A tyrosine on one strand of the target, an HTH LytTR-type domain-containing protein from Burkholderiales, was the landmark of the site approached by the starting nanobody. All structures and effects described here came from computational prediction of the interface, and none was measured.

Target sequence: MQRLHGTISPAQAASNAPIRILQASVGNQLHMVPVQDVVYFEAADKYVRVLTANHEYLLRTPLKELLLQLDAQEFWQIHRGTVVRSGSIAQTQRDDTGRLTLTLRERPEKLAVSRLYASRFKPM

Starting nanobody sequence: QLQLVESGGGLVQAGGSMRLSCAASGSISGKLMGWHRQAPGKQRELVAAIFGGGTDYDDSVKGRFTISRDNTKNTVYLQMNSLKVEDTAVYYCARIKTASVPDSYWGQGTQVTVSS

Co-folded model of the target and the binder:
Amino acid sequence: MQRLHGTISPAQAASNAPIRILQASVGNQLHMVPVQDVVYFEAADKYVRVLTANHEYLLRTPLKELLLQLDAQEFWQIHRGTVVRSGSIAQTQRDDTGRLTLTLRERPEKLAVSRLYASRFKPM
Amino acid sequence: QLQLVESGGGLVQAGGSMRLSCAASGSISGKLMGWHRQAPGKQRELVAAIFGGGTDYDDSVKGRFTISRDNTKNTVYLQMNSLKVEDTAVYYCARIKTASVPDSYWGQGTQVTVSS
């Protein structure tokens, strides 16, 4: 199994189309996870955690490299270690320390937005 | 604030088995937990991880090692079978940092020595 750093050719896409399916190993099984099912990605040591509404997977592809293969209109980096699918964001709010947080449509946890990535969250 | 204490290490002959335990001072349910090892002169490496969706293993131990946990005892285990001399290392239990949990917590380590 190639890890990345080098290029694993994503989906054999000569067209550079964003990936549509993630392939995540769980034990001796390979799980095919549609990208549209993903709520967010979270860096975790050498892994990227993949969170869907009801499941969690680990990938060994670095988050930075994974982000390059995702549709940038659909997947937004909100933290050095976190990328969220924009359709999963229900609302933003400031916590009592002034930090911007997101609530999610499909999961109960809130995600922090670091100052570097906060500028995208403005009223239209 | 979270304390992790490893136990169960020692000397074992090649081909043997050993089970390590990692007792946590607080809840580990749902947390990304790992066993790491550091052999003399080498960098610490992740050996096995357990998370909400299952487990993952380094290729060098796949099929021989099994990570598990008992949430009622706040304990993570590493069952090590078919041990090889190259498995000799200090084994560390950790709660692995993530973007949402930025601190790592490590135990003090337990020595595993595999003799031929």

Residues are numbered sequentially along each chain, without an antibody scheme. That tyrosine, target Tyr47, lay against binder Leu46 in the framework and Ala49 and Asp56 in CDR2. Binder Phe51 covered target Glu56, Tyr57 and Leu58, while CDR3 met the stretch from target Glu42 to Asp45. All substitutions were made in the binder, and each round was compared with the best design up to that point, called the reference.

Round 1 combined p.Gly52Asn and p.Asp56Met in CDR2 with p.Ala99Leu in CDR3. Gly52 had grazed target Glu56, Asp56 had hydrogen-bonded to target Tyr47 and paired with Arg60, and Ala99 had contacted target Glu42, Ala43 and Gly81. The set was predicted to weaken binding greatly. The variant could not be placed reliably on the target; crowding by the larger side chains was plausible, but no single substitution could be blamed.

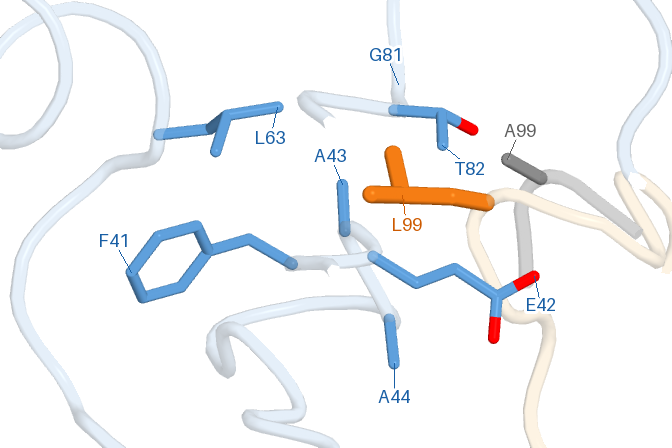
The p.Ala99Leu substitution is overlaid on the earlier pose near target Glu42, Ala43 and Gly81, with the old side chain gray, the new one orange and target residues blue. The close-ups each come from a single predicted structure, whose polar contacts are dashed; some don't hold up in repeat predictions, and the text doesn't count them.

Round 2 introduced p.Tyr57Arg in CDR2 and p.Thr98Val and p.Ala99Glu in CDR3. The Tyr57 backbone had hydrogen-bonded to target Arg60, and Thr98 and the Ala99 backbone to target Glu42. Binding was predicted to weaken. Arg57 kept its backbone bond, but Val98 and Glu99 did not bond to target Glu42, and Glu99 lay against target His79 and Gly81. An added negative charge near the target's glutamate may have been unfavorable.

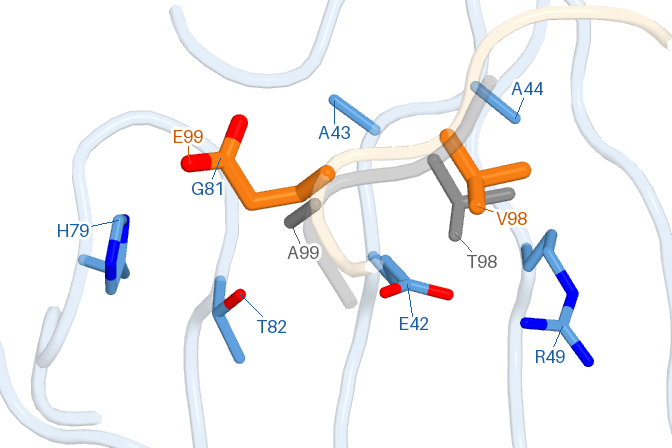
The p.Ala99Glu and p.Thr98Val substitutions are shown with target Glu42, Ala44, His79 and Gly81.

In round 3, p.Gly53Glu in CDR2 accompanied p.Asp103Glu in CDR3. Gly53 had only brushed target Val26 and Glu56, and Asp103 had no lasting contact. The pair was predicted to strengthen binding, and both were carried forward. Glu53 rested against target Val26 and His55 and hydrogen-bonded to His55 and the Glu56 backbone. Binder Leu32 also gained contact with target Leu58, and binder Phe51 with target Arg49. Since Glu103 remained unengaged, Glu53 was the likelier contributor, although this round did not separate them.

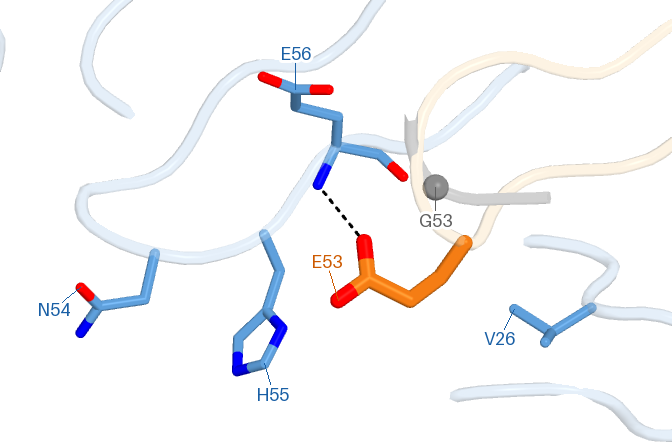
The p.Gly53Glu substitution is shown with target Val26, Asn54, His55 and Glu56.

Round 4 tested p.Gly52Ala alone, at the CDR2 glycine that skimmed target Glu56. This was predicted to weaken binding sharply, and no dependable complex emerged. So light a contact did not explain the loss. Glycine allows backbone angles that other residues adopt poorly, and the loop may have needed that freedom or lacked room for even a methyl group.

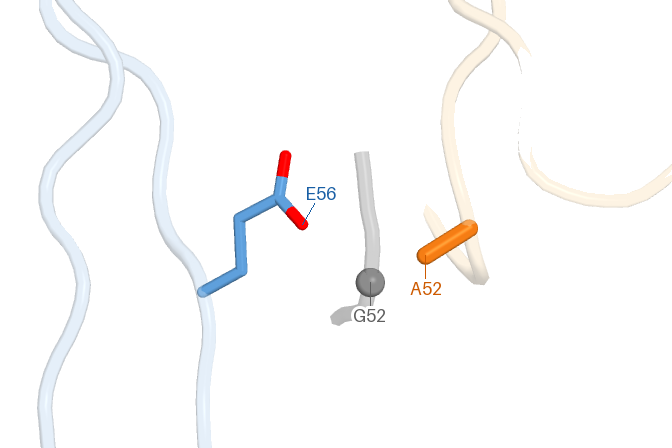
The p.Gly52Ala substitution is shown beside target Glu56.

Round 5 joined p.Lys31Tyr in CDR1 to the reversions p.Glu53Gly and p.Glu103Asp. Of the old residues, only Glu53 had steadily engaged the target, at Val26, His55 and Glu56. Weaker binding was predicted. Tyr31 and Asp103 found no stable partner, Gly53 kept only faint contact, and binder Thr55 lost a backbone hydrogen bond to target Ser25. Removal of the Glu53 side chain offered the simplest explanation.

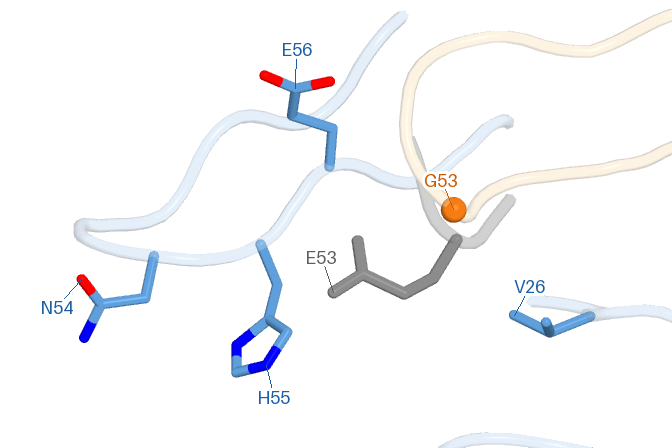
The p.Glu53Gly substitution is shown with target Val26, His55 and Glu56.

Round 6 altered CDR2 with p.Glu53Gly, p.Gly54Ala and p.Tyr57Phe. Glu53 had engaged target Val26, His55 and Glu56, while the backbones of Gly54 and Tyr57 had bonded to target Glu56 and Arg60, respectively. Together they were predicted to weaken binding. Phe57 preserved its bond, but Ala54 exchanged its own for contact with target Tyr57 and Leu58, and Gly53 barely reached target Val26. The new nonpolar contact apparently did not repay the lost hydrogen bonds.

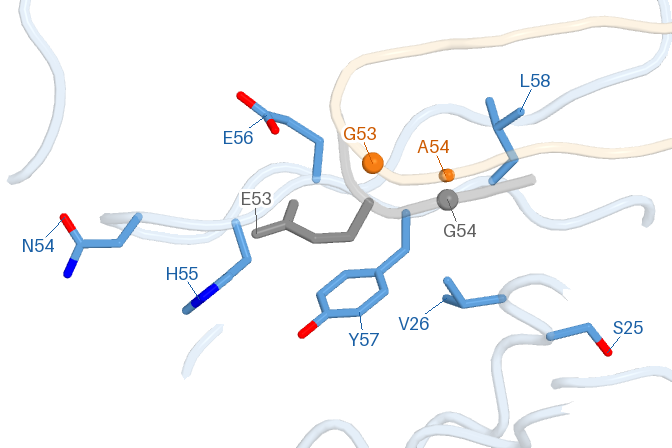
The p.Glu53Gly and p.Gly54Ala substitutions are shown with target Val26, His55, Glu56, Tyr57 and Leu58.

Round 7 comprised p.Glu53Ser, p.Gly54Ala and p.Ala99Ser. Glu53 and Gly54 had both paired with the backbone of target Glu56, and Ala99 had met target Glu42, Ala43 and Gly81. The prediction was for weakened binding. Ser99 added hydrogen bonds to target Glu42 and Gly81, but Ser53 and Ala54 lost the backbone pairing, and binder Thr55 lost its bonds to target Ser25 and Gly27. Losses in CDR2 probably outweighed any gain in CDR3.

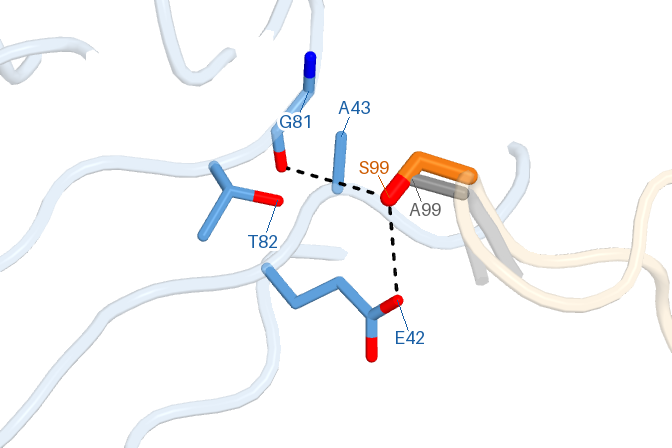
The p.Ala99Ser substitution is shown with target Glu42, Ala43, Gly81 and Thr82.

Round 8 brought p.Ile50Phe and p.Gly54Leu to CDR2 and p.Ser100Gly to CDR3. Ile50 had lightly touched target Leu58, Gly54 had bonded to the target Glu56 backbone, and Ser100 to target Glu42. Binding was predicted to weaken severely. With no trustworthy arrangement of the chains, the cause stayed uncertain, though the added bulk may have kept CDR2 from the target strand.

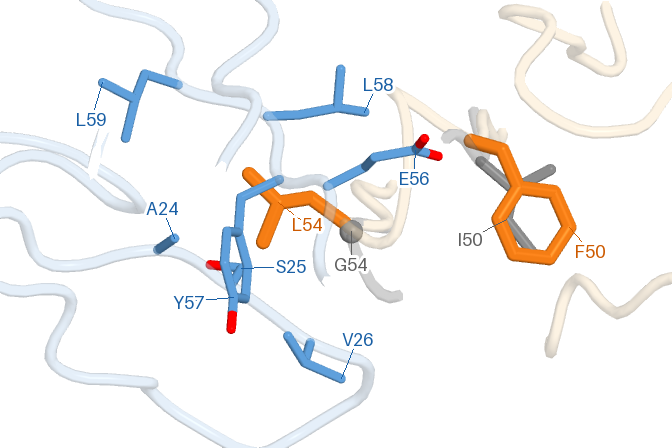
The p.Gly54Leu and p.Ile50Phe substitutions are overlaid on the earlier pose near target Ser25, Glu56, Tyr57 and Leu58.

Round 9 combined p.Tyr57Met, p.Ala99Asn and p.Ser100His. Tyr57 had bonded through its backbone to target Arg60, Ala99 had contacted target Glu42, Ala43 and Gly81, and Ser100 had hydrogen-bonded to target Glu42. These substitutions were predicted to strengthen binding, and all entered the reference. Met57 retained the backbone bond, whereas Asn99 and His100 made only glancing contact. Elsewhere, binder Asp59 gained a salt bridge with target Arg60, and binder Leu46 reached target Lys46. The local contacts did not explain the gain, which may have reflected a small shift of the whole binder.

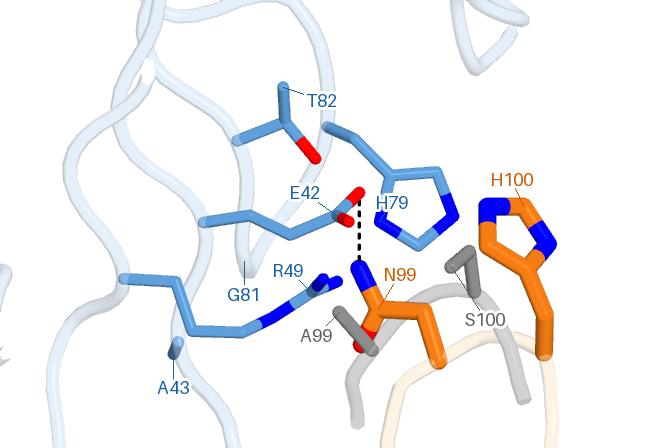
The p.Ala99Asn and p.Ser100His substitutions are shown with target Glu42, Ala43, Gly81 and Thr82.

Round 10 paired p.Leu32Ile in CDR1 with p.Phe51Leu in CDR2. Both old residues had lain against target Leu58, and Phe51 also against target Arg49, Leu51 and Glu56. The exchange was predicted to weaken binding. Ile32 added contact with target Arg49, but the binder's new leucine no longer reached target Leu51, and binder Glu53 lost its backbone pairing with target Glu56. An aromatic ring may have covered this broad patch better.

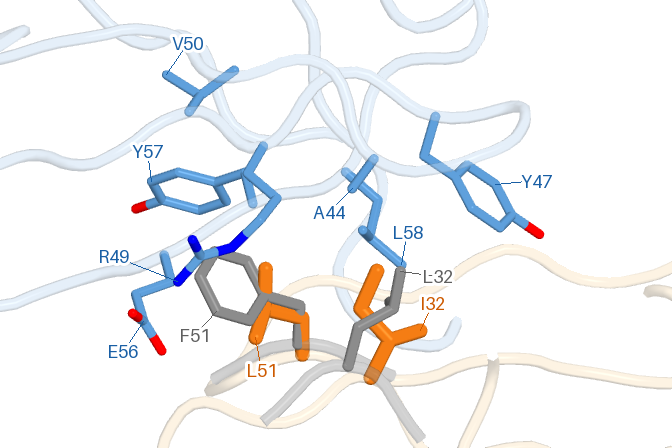
The p.Phe51Leu and p.Leu32Ile substitutions are shown with target Arg49, Glu56 and Leu58.

In round 11, p.Gly52Tyr and p.Gly54His in CDR2 came with p.Lys97Trp in CDR3. Both glycines had adjoined target Glu56, and Lys97 had grazed target Ala44 and Asp45. Much weaker binding was predicted, with no credible placement of the binder. This agreed with earlier replacements of these glycines, although the tryptophan could also have contributed.

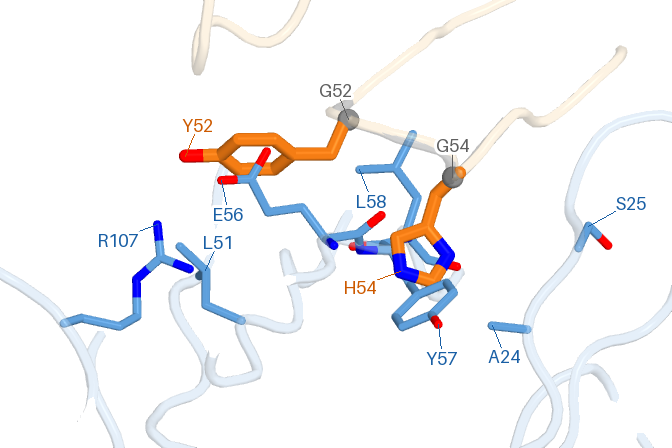
The p.Gly54His and p.Gly52Tyr substitutions are overlaid on the earlier pose near target Leu51, Glu56, Tyr57 and Leu58.

Round 12 made the reversions p.Glu53Gly and p.Asn99Ala. Glu53 had engaged target Val26, His55 and Glu56, while Asn99 had sat loosely by target Glu42, Ala43, Gly81 and Thr82. They were predicted to weaken binding greatly. Ala99 made a backbone bond to target Glu42, but Gly53 lost the glutamate's hydrogen bonds, and binder Leu32 and Phe51 gave up contacts with target Leu58 and Arg49, respectively. Glu53 may therefore have helped to seat those hydrophobic residues.

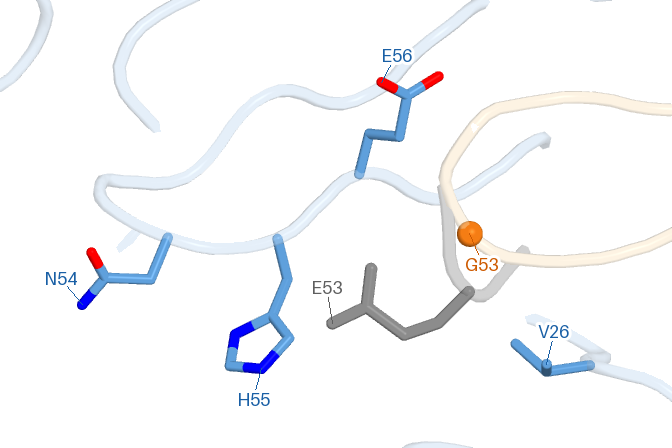
The p.Glu53Gly substitution is shown among target Val26, Asn54, His55 and Glu56.

Round 13 examined p.Glu53Asp alone, shortening the side chain that had hydrogen-bonded to target His55. Binding was predicted to weaken. Asp53 still touched target Val26 and paired with the Glu56 backbone, but no longer met His55. Because the charge was unchanged, the result suggested that glutamate's extra methylene mattered, probably by carrying the carboxylate to the histidine.

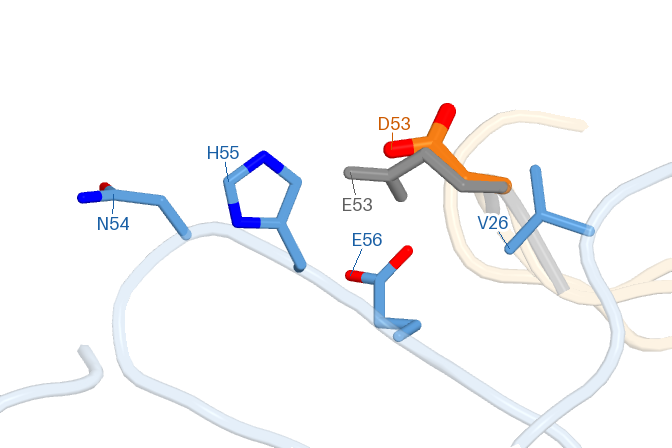
The p.Glu53Asp substitution is shown with target Val26, His55 and Glu56.

Round 14 coupled p.Gly54Ala with p.Asn99Ala. Gly54 had bonded to the target Glu56 backbone, and Asn99 had brushed target Glu42 and its surroundings. A large weakening of binding was predicted. Ala54 again traded its bond for contact with target Tyr57 and Leu58, Ala99 touched target Gly81, and binder Glu53 came away from target Val26 and His55. The methyl group at position 54 may have displaced its neighbor, though its effect was not isolated.

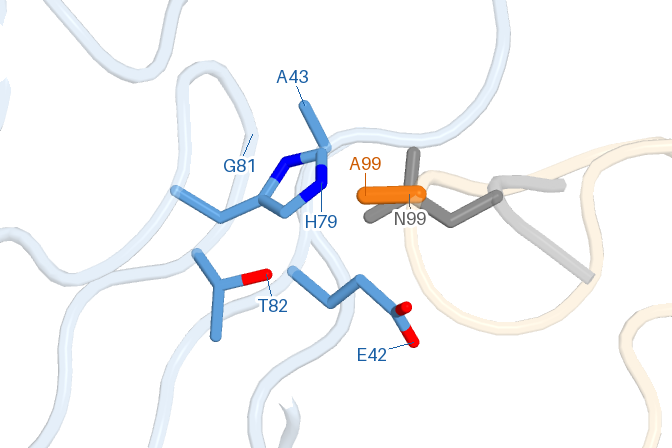
The p.Asn99Ala substitution is shown with target Glu42, Ala43, Gly81 and Thr82.

Round 15 tested p.Leu32Val, at the CDR1 residue that had rested on target Leu58. This was predicted to weaken binding. Val32 touched target Arg49 instead, and binder Asn99 gained a hydrogen bond to the target Gly81 backbone. Valine was probably too short to preserve the hydrophobic contact between the leucines.

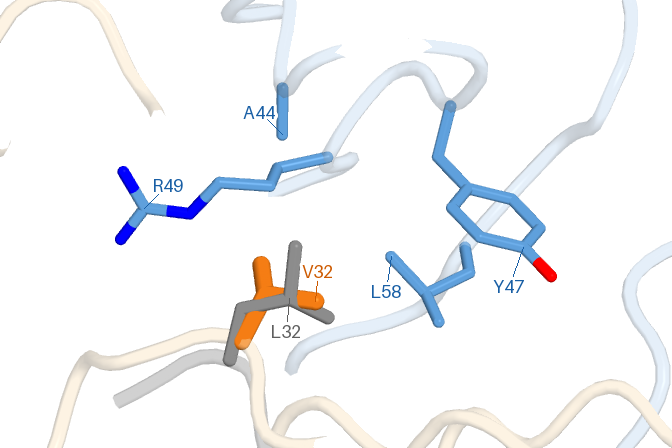
The p.Leu32Val substitution is shown with target Ala44, Tyr47, Arg49 and Leu58.

Round 16 introduced p.Asp56Pro and p.Asn99Pro. Asp56 had hydrogen-bonded to target Tyr47 and formed a salt bridge with Arg60, while Asn99 had lain lightly by target Glu42. The prolines were predicted to weaken binding drastically, and the complex could not be modelled with confidence. Proline restricts the backbone and removes its amide hydrogen, so either loop could have been distorted.

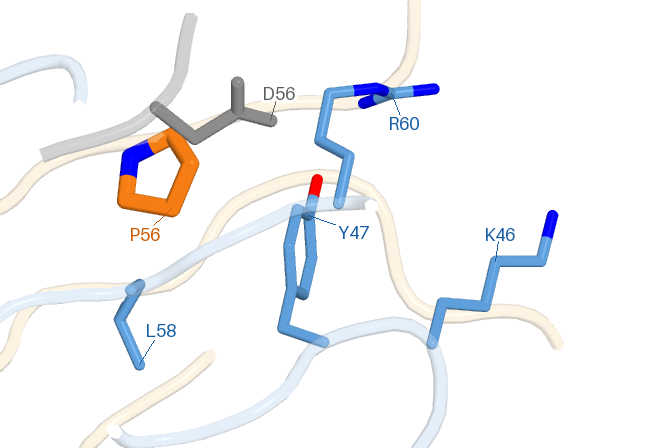
The p.Asp56Pro substitution is shown with target Lys46, Tyr47, Leu58 and Arg60.

Round 17 tested p.Asp56Gly, at the same CDR2 partner of target Tyr47 and Arg60. It was predicted to strengthen binding and was retained. Gly56 scarcely touched target Tyr47 and Leu58, and CDR3 lost contacts with target Ala44 and Asp45. However, binder Leu46 gained contact with target Asp45 and a backbone hydrogen bond to Lys46, and binder Leu32 reached target Arg49. Removing the side chain may have let the binder settle into a fit worth more than the salt bridge.

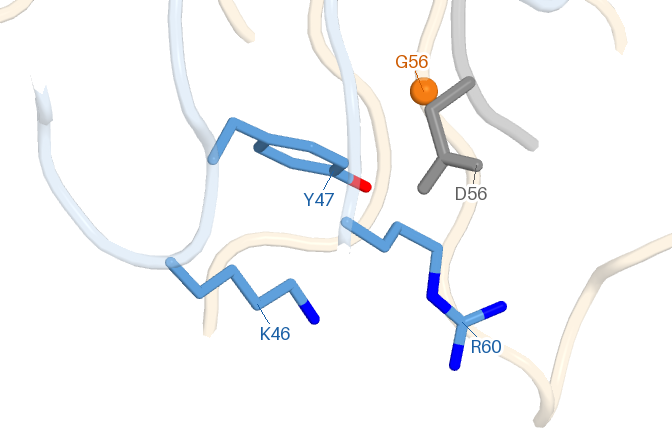
The p.Asp56Gly substitution is shown with target Lys46, Tyr47 and Arg60.

Round 18 made p.Ser104Thr in CDR3, where serine had no persistent target contact. Predicted binding was essentially unchanged, and the reference was kept. Threonine likewise found no partner, consistent with a conservative change outside the interface.

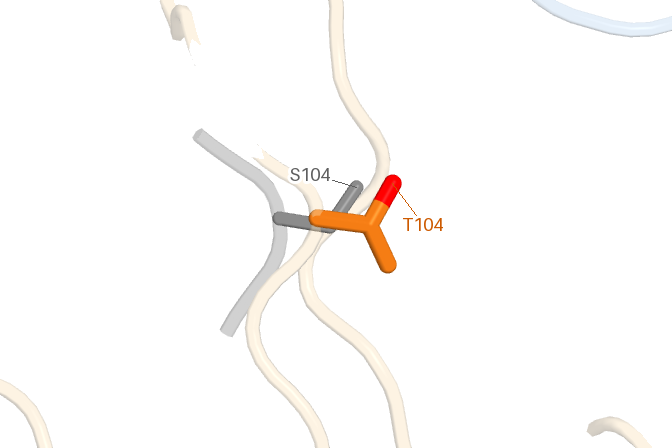
The p.Ser104Thr substitution is shown with no target residue near enough to draw.

The best design overall came from round 17 and carried p.Gly53Glu, p.Asp56Gly, p.Tyr57Met, p.Ala99Asn, p.Ser100His and p.Asp103Glu. Together these were predicted to strengthen binding greatly over the starting nanobody, with moderate confidence in the modelled interface.

Final nanobody sequence: QLQLVESGGGLVQAGGSMRLSCAASGSISGKLMGWHRQAPGKQRELVAAIFGEGTGMDDSVKGRFTISRDNTKNTVYLQMNSLKVEDTAVYYCARIKTNHVPESYWGQGTQVTVSS

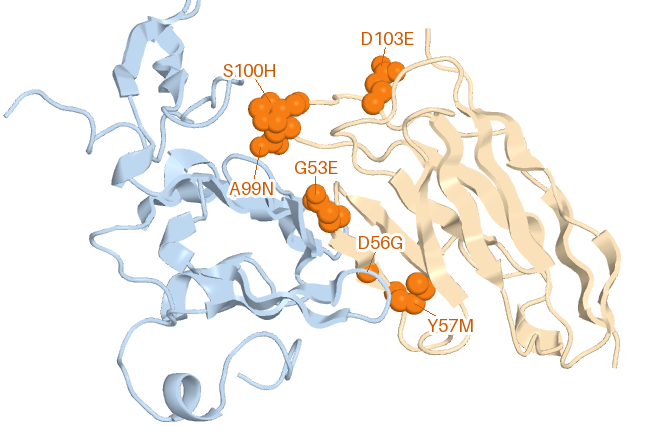
The whole final complex is shown with the target pale blue, the binder pale orange and side chains that differ from the start as orange spheres.

Against this target, the predictions favored a binder whose CDR2 backbone paired with target Glu56 and Ser25. They favored glutamate at binder position 53, long enough to reach target His55, flanked by glycines at 52 and 54, although position 54 was never changed alone. Leucine at binder position 32 and, less certainly, phenylalanine at 51 suited the patch around target Arg49 and Leu58. Near target Tyr47, glycine was preferred to aspartate at binder position 56, with binder Leu46 and Ala49 against the tyrosine and binder Asp58 and Asp59 forming salt bridges to target Lys46 and Arg60. Binder Asn99 supplied hydrogen bonds to target Glu42 and Thr82 in the final model, though its own contribution remained unresolved. The predictions disfavored shorter side chains at binder positions 32 and 53, every tested replacement of Gly52 or Gly54, and combinations that put proline or larger hydrophobic residues at 56 and 99.